Client: The target is a MerR family transcriptional regulator from Scytonemataceae, possibly a single domain: MGKFMWKVAEFGELVGVSCSTLRRWEREKKLIPERTLGNQRIYTEEHLGIARNLKGGKVPSRVIKGRLKTLRL

The starting antibody Fv is: VH: EVQLVESGGGLVQPGGSLRLSCAASGFTLSSYLIHWVRQAPGKGLEWVAYIWTKNGFISYADSVKGRFTISADTSKNTAYLQMNSLRAEDTAVYYCARDKDNSGKYNEMAYWGQGTLVTVSS VL: DIQMTQSPSSLSASVGDRVTITCRASQSVLKGLAWYQQKPGKAPKLLIYSASSLQSGVPSRFSGSRSGTDFTLTISSLQPEDFATYYCQQAVVSPYTFGQGTKVEIK

Structure prediction before any mutation:
């Protein structure tokens, strides 16, 4: 797995939420991960900022700024 | 052989500016995260910033946001740290470092330059 | 930010001793924990990556382990050249914070 890419269990541990919470957020269209060819969820650094905001709303969204270079390229 | 060489350190007054360079050889700089890490005299290591030119990612420590700008010139295989509005607490040896690899999920710094000293003093 | 708390801040030991340094992360960092050795006037040197993997060229007396958010660096038989300061660093998300360091002194 490459840099800034996590499977659902890893991402849940990193954010401090359950896999079922992550699946619920996807169903509710609050956080939609990327998918592998095998249909496994892949979360990125951009998703980390979104997830921290969803969890508590008190953590600054520092990873959202990563979009500056990616979006313009 | 992977090498990183910092330059551009020196004595500067508070409020002044300085640009550090990190010349890379033995690898393509744009393919890896390049970090700046500093160490105040007698103190521990403090991460400052990274750039990953390939994917356009940049991140800064809160202590330097708005004052420091990390950049790279891929044609010269060189990264830069532009430091503005310098303060006494910015006095440190500044290292540049490259990640161990560009495909793993962790950002461990396997290659380091020798460091360049920045002194901010009246 | 993820805080990394090292313990102890310093220690003094004899050649041949087993030395243990610990590092605690304030939240999960997965296995993204590195250990560095720094000698006076030198850049840090990577010893252990991904919590427990030995970096190329590092003597096998160095080892790392993880239990949840608690990480340990062990030197199985301390040598005179191991007097240095040791740092842990979380390697999973920026800011890539370091522990405050542990100074190891040889008697």
């Amino acid at each position: 797995m490459g840099k800034f890419m996590w499977k659902v269990a890893e991402f849940g541990e990193l954010v401090g939420v359950s896999c079922s919470t992550l699946r619920r957020w996807e169903r509710e269209k609050k956080l939609i991960p990327e998918r592998t060819l095998g249909n496994q969820r892949i979360y990125t650094e951009e998703h980390l900022g979104i997830a921290r905001n969803l969890k508590g709303g008190k953590v600054p969204s520092r990873v959202i700024k990563g979009r500056l270079k990616t979006l313009r390229l | 052989e992977v090498q990183l060489v910092e330059s551009g350190g020196g004595l500067v007054q508070p409020g002044g500016s300085l640009r550090l360079s990190c010349a890379a050889s033995g690898f393509t700089l744009s393919s890896y995260l390049i970090h700046w890490v500093r160490q105040a005299p007698g103190k521990g290591l403090e991460w400052v910033a990274y750039i990953w030119t390939k994917n356009g990612f940049i991140s800064y420590a809160d202590s330097v946001k708005g004052r420091f700008t990390i950049s790279a010139d891929t044609s010269k295989n060189t990264a830069y740290l532009q430091m503005n509005s310098l303060r006494a607490e910015d006095t440190a040896v500044y290292y540049c470092a490259r990640d161990k690899d560009n495909s793993g999920k962790y950002n461990e710094m396997a290659y380091w330059g020798q460091g360049t000293l920045v002194t901010v003093s009246s | 930010d993820i805080q990394m708390t090292q313990s102890p801040s310093s220690l003094s030991a004899s050649v041949g001793d087993r030395v243990t340094i610990t590092c605690r992360a304030s939240q999960s960092v997965l296995k993204g924990l590195a250990w560095y050795q720094q000698k006076p006037g030198k850049a840090p040197k990577l010893l252990i990556y991904s919590a427990s993997s030995l970096q190329s060229g590092v003597p096998s007396r160095f080892s790392g382990s993880r239990s949840g958010t608690d990480f340990t660096l062990t030197i199985s038989s301390l040598q005179p050249e191991d007097f240095a300061t040791y740092y842990c660093q979380q390697a999973v998300v920026s800011p890539y914070t370091f522990g405050q360091g542990t100074k190891v002194e040889i008697k």

Consultant: All structures and binding effects here are predictions, not measurements, and may be mistaken.

Client: Numbering each chain sequentially, with H: for heavy, L: for light and no prefix for the target, are H:D99W, H:D101W and H:S103N tolerated? H:D99 salt-bridges K3, H:D101 bonds to it through backbone, and H:S103 grazes M1 to K3.

Consultant: No, predicted affinity falls, and no reliable pose emerges. Replacing acids with bulky rings probably spoils the lysine's polar surroundings.

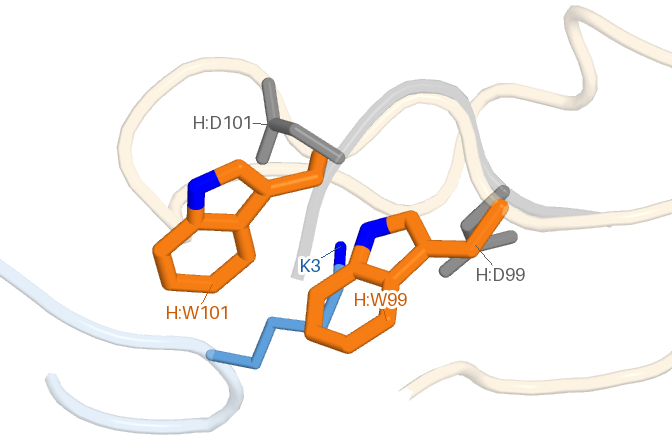
H:D99W and H:D101W are overlaid on the earlier pose near K3, with old side chains gray, new ones orange and target residues blue. Each close-up shows one of several predicted models, with close polar atoms joined by dashes; the text goes by what most predictions agree on, which may be fewer bonds.

Client: L:V93 rests against W6 and L48. Is L:V93L an upgrade?

Consultant: Yes, a predicted upgrade, so it becomes the template for further changes. Leucine keeps both contacts, and L:Q27 gains hydrogen bonds to R52 and the L14 backbone. The longer side chain may fit this hydrophobic patch better.

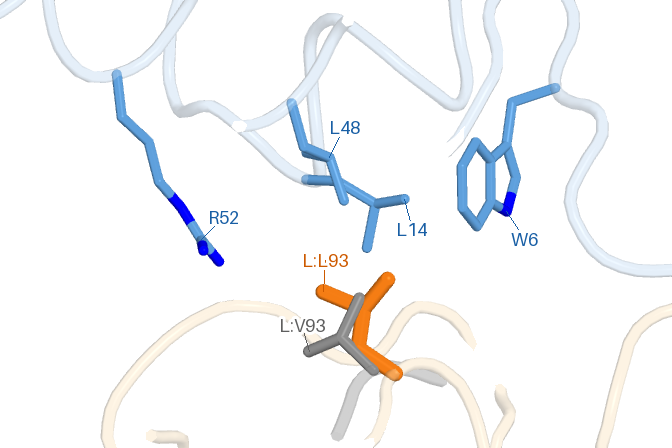
L:V93L is shown with W6, L14, L48 and R52.

Client: The H:Y106 backbone bonds to K3, and L:S28 to E13. How do H:Y106F and L:S28T affect recognition?

Consultant: Predicted recognition suffers. Both bonds survive and threonine reaches L14, but H:G104 loses a bond to K3, and L:Q27 its bond to L14. Small loop shifts may be responsible.

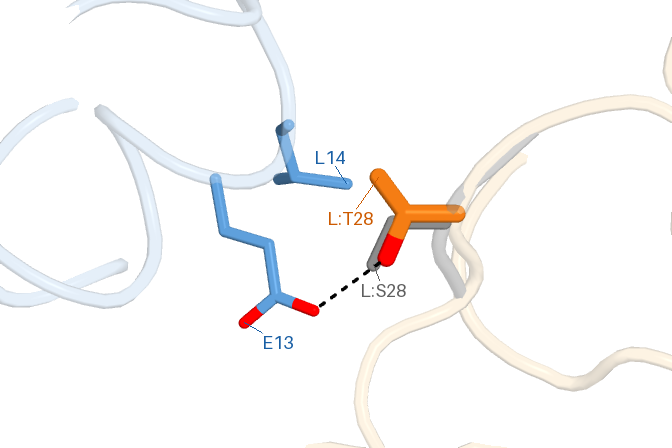
L:S28T is shown near E13 and L14, with the old binder overlaid on the new pose.

Client: L:L30 touches E10, E13 and L14, L:V92 touches L14, and L:Y96 grazes F4. Are L:L30M, L:V92L and L:Y96H tolerated?

Consultant: No, expected affinity drops sharply. This candidate has no dependable pose, so contacts cannot explain the loss.

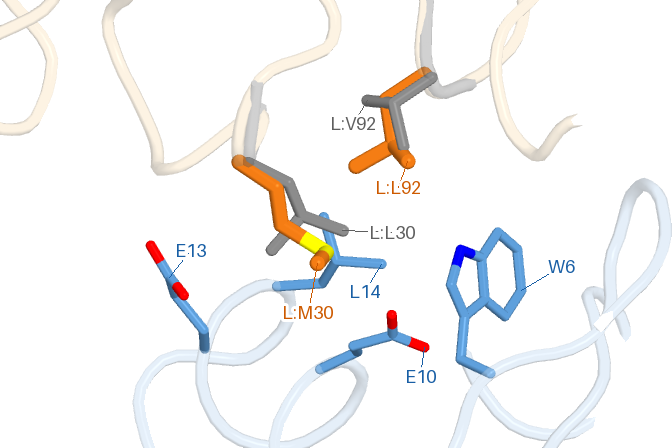
L:L30M and L:V92L are overlaid on the earlier pose beside W6, E10, E13 and L14.

Client: H:F57 lies against F4, H:K105 salt-bridges E10, and L:S28 bonds to E13. Are H:F57R, H:K105H and L:S28G an upgrade?

Consultant: Yes, modelled binding improves, making this the template. Arginine keeps F4 and adds a salt bridge to E45. Histidine contacts M1 and hydrogen-bonds to E10 and the M5 backbone. Glycine gives up its E13 bond, but the L:L30 backbone gains one, while L:Q27 releases R52. The new polar contacts plausibly outweigh the losses, though no single change can take the credit.

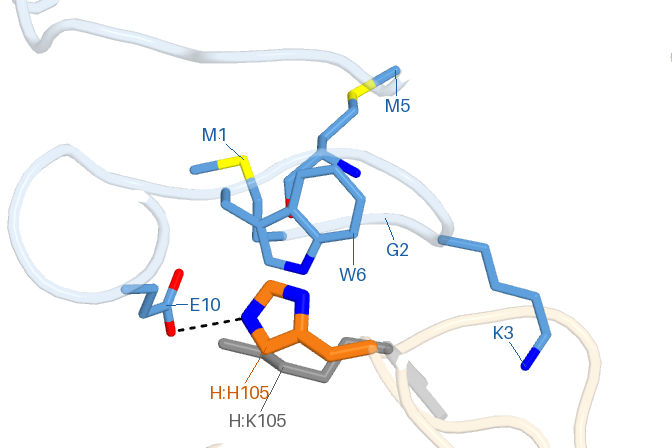
H:K105H is shown with M1, G2, K3, M5, W6 and E10.

Client: With H:H105 holding M1, M5 and E10, and L:V92 against L14, what do H:H105W and L:V92D do to recognition?

Consultant: It is predicted to suffer badly, with no trustworthy pose. Tryptophan may crowd the histidine's site, and aspartate would put charge against a hydrophobic leucine.

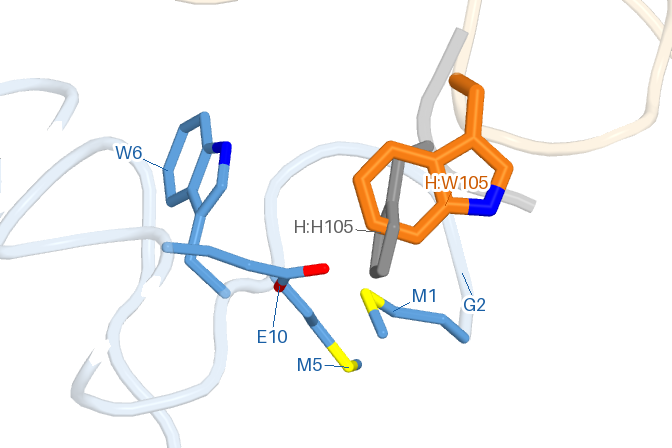
H:H105W is shown with M1, G2, M5, W6 and E10.

Client: L:Q27 hydrogen-bonds to the L14 backbone. Is L:Q27E tolerated?

Consultant: No, much of the predicted affinity is lost. Glutamate forms a salt bridge with R52, but the L14 bond disappears. Glutamine's amide can donate a hydrogen bond to a backbone carbonyl, whereas charged glutamate cannot, and that seems to matter more than the new ion pair.

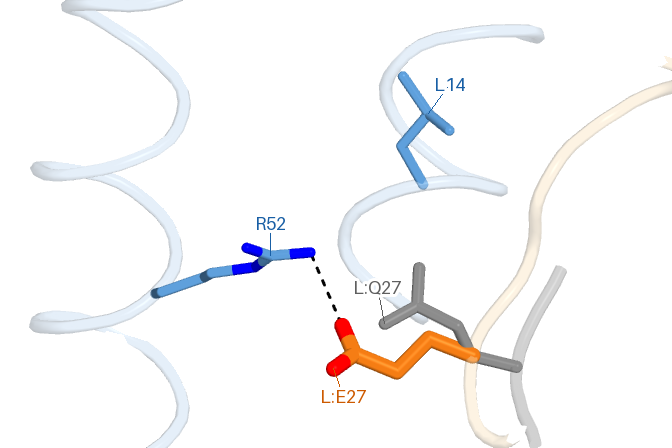
L:Q27E is shown with L14 and R52.

Client: H:R57 contacts F4 and E45, H:H105 holds M1, M5 and E10, and L:L93 meets W6 and L48. Are H:R57F, H:H105P and L:L93V an upgrade?

Consultant: No, a steep predicted downgrade. The two reversions keep their packing partners, but the E45 bridge goes, and proline only skims M1 and G2. The missing polar contacts probably contribute.

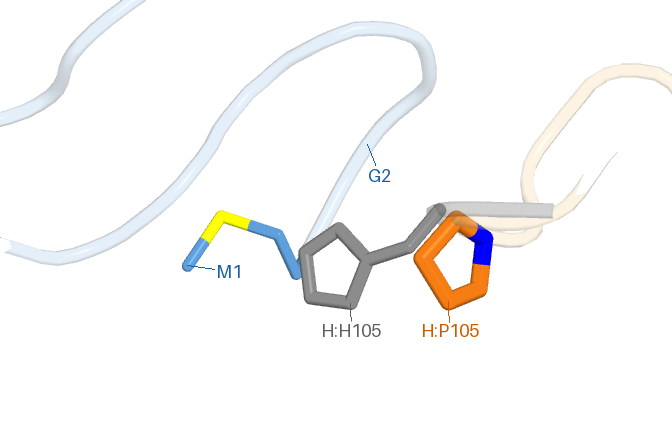
H:H105P is shown near M1 and G2, with the old binder overlaid on the new pose.

Client: H:L33 sits against K3 and F4, while H:S103 hardly reaches K3. How do H:L33M and H:S103E affect recognition?

Consultant: Predicted recognition improves, and this candidate becomes the template. Methionine keeps both contacts, glutamate brushes G2, and H:H105 trades its M5 backbone bond for one to M1. Flexible methionine may fit better, or glutamate may complement the nearby positive charge, but their effects are not separated.

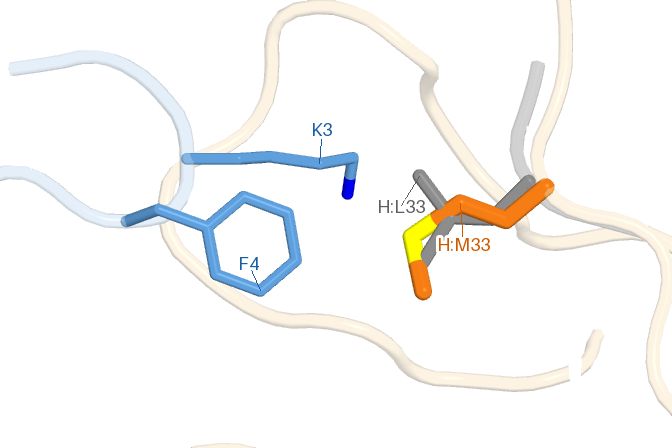
H:L33M is shown with K3 and F4.

Client: H:W52 covers K3 and F4, the H:D101 backbone bonds to K3, and L:V92 touches L14. Are H:W52D, H:D101W and L:V92W tolerated?

Consultant: No, computed affinity falls steeply, and the pose is uncertain. Removing one packing ring while adding two elsewhere likely disrupts the fit.

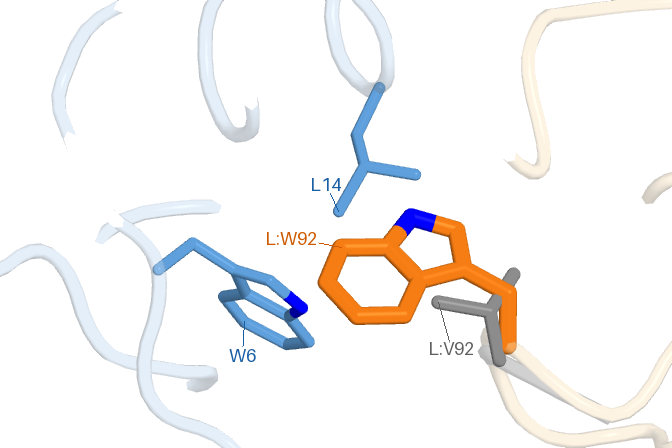
L:V92W is overlaid on the earlier pose beside W6 and L14.

Client: H:M33 meets K3 and F4, L:L93 meets W6 and L48, and L:S94 has no consistent partner. Are H:M33L, L:L93F and L:S94D an upgrade?

Consultant: No, a large downgrade in predicted binding. H:L33 keeps its partners, but phenylalanine leaves W6 and lies against L14, L48 and R52. Aspartate lands near E45, and H:H105 loses its M1 bond. Charge repulsion and altered packing are plausible causes.

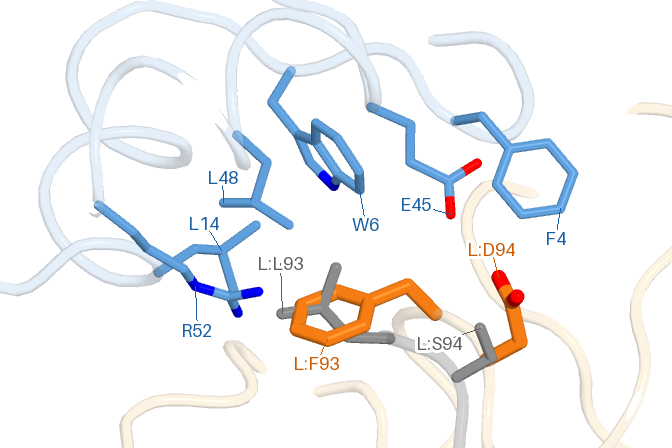
L:L93F and L:S94D are shown with F4, W6, L14, E45, L48 and R52.

Client: H:E103 grazes G2, L:L30 contacts E10, E13 and L14, and L:Y96 grazes F4. What do H:E103I, L:L30Y and L:Y96F do to recognition?

Consultant: Modelled recognition suffers greatly. Isoleucine stays peripheral and phenylalanine settles against F4, but tyrosine loses E10 and the backbone bond to E13. H:H105 swaps its M1 and G2 bonds for M5, and L:Q27 swaps L14 for R52. The larger ring at L:30 may shift the whole interface.

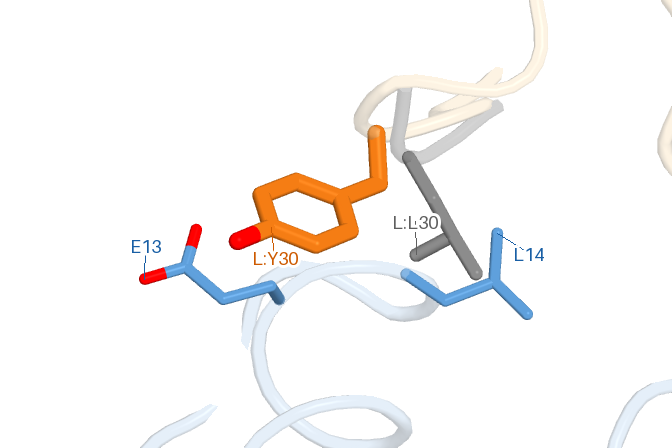
L:L30Y is shown near E13 and L14, with the old binder overlaid on the new pose.

Client: H:W52 covers K3 and F4, and H:G104 bonds backbone to backbone with K3. Are H:W52E and H:G104L tolerated?

Consultant: No, predicted affinity is far lower. Glutamate scarcely reaches F4, and leucine only brushes K3. The aromatic packing is gone, and the loop may need glycine's flexibility to make its bond.

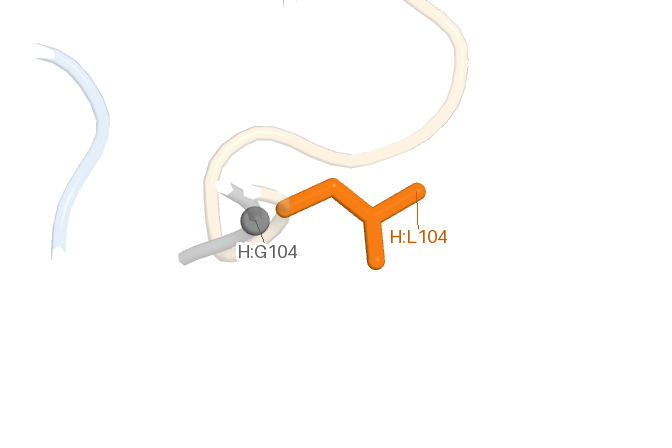
H:G104L is shown with no target residue close enough to draw.

Client: H:W52 contacts K3 and F4, H:H105 bonds to M1, G2 and E10, and H:N107 bonds to K3. Are H:W52F, H:H105S and H:N107G an upgrade?

Consultant: No, a predicted downgrade. Phenylalanine keeps only F4, serine and glycine merely skim K3, and H:Y106 loses its K3 bond. H:Y50 gains F4 and H:R57 bridges to E46, apparently too little to compensate for the smaller side chains.

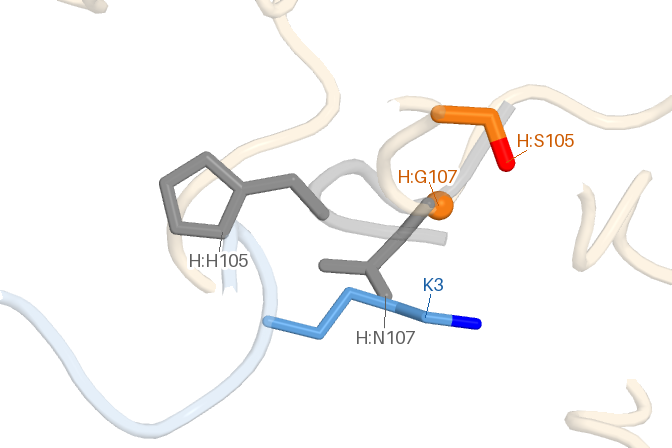
H:H105S and H:N107G are shown near K3, with the old binder overlaid on the new pose.

Client: H:R57 engages F4 and E45, and the H:Y106 backbone bonds to K3. How do H:R57I and H:Y106E affect recognition?

Consultant: It is expected to suffer severely, and no convincing pose remains. Isoleucine cannot pair with E45, and losing tyrosine might unsettle CDR-H3.

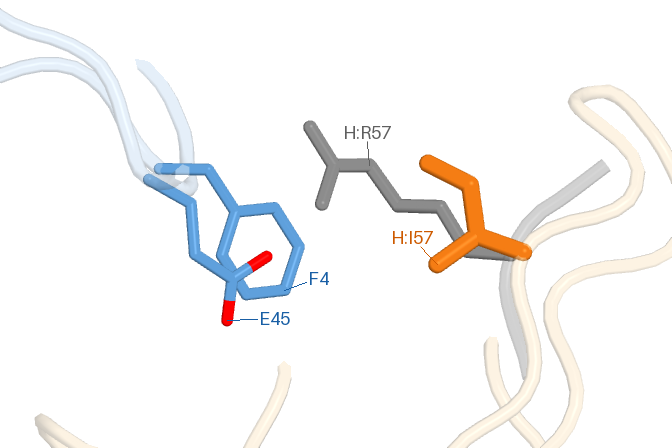
H:R57I is overlaid on the earlier pose beside F4 and E45.

Client: H:E103 lightly touches G2, as L:V29 does E13 and L14. Are H:E103Y and L:V29N tolerated?

Consultant: No, predicted affinity drops heavily. Both new residues stay marginal, H:D101 gains a salt bridge to K3, and H:H105 lets go of M1. These contacts hardly explain so large a loss, although valine may support CDR-L1 from within.

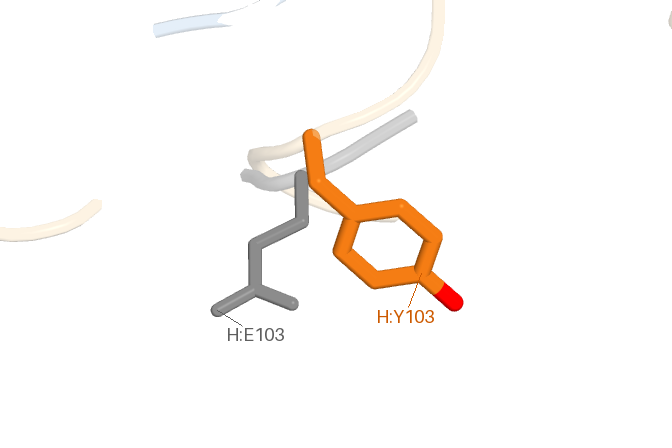
H:E103Y is shown with no target residue close enough to draw.

Client: Which candidate is best overall?

Consultant: The template carrying H:L33M, H:F57R, H:S103E, H:K105H, L:S28G and L:V93L, predicted to bind far better than the start: VH: EVQLVESGGGLVQPGGSLRLSCAASGFTLSSYMIHWVRQAPGKGLEWVAYIWTKNGRISYADSVKGRFTISADTSKNTAYLQMNSLRAEDTAVYYCARDKDNEGHYNEMAYWGQGTLVTVSS VL: DIQMTQSPSSLSASVGDRVTITCRASQGVLKGLAWYQQKPGKAPKLLIYSASSLQSGVPSRFSGSRSGTDFTLTISSLQPEDFATYYCQQAVLSPYTFGQGTKVEIK

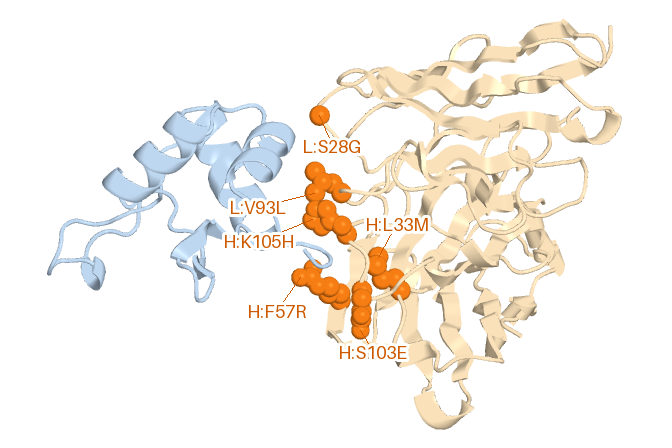
The final complex shows the target in pale blue, the binder in pale orange and side chains differing from the start as orange spheres.

Client: What does this target want from a binder?

Consultant: The predictions favor a polar cradle for K3, built from the acid H:D99, the amide H:N107 and the backbones of H:D101, H:G104 and H:Y106, with H:M33 and H:W52 packed against K3 and F4. They favor histidine at H:105 to link the target's N-terminus with E10, and arginines at H:57 and L:66 facing E45 and E13. Moderately sized aliphatic residues at L:30, L:92 and L:93 suit the W6, L14 and L48 patch, with glutamine at L:27 bonding to the L14 backbone.

The clearest thing to avoid is glutamate at L:27. Less certainly, because those changes come in groups, the predictions disfavor acids near L14 or E45, large rings at the aliphatic light-chain positions, extra bulk around K3, and replacing H:W52 or H:H105.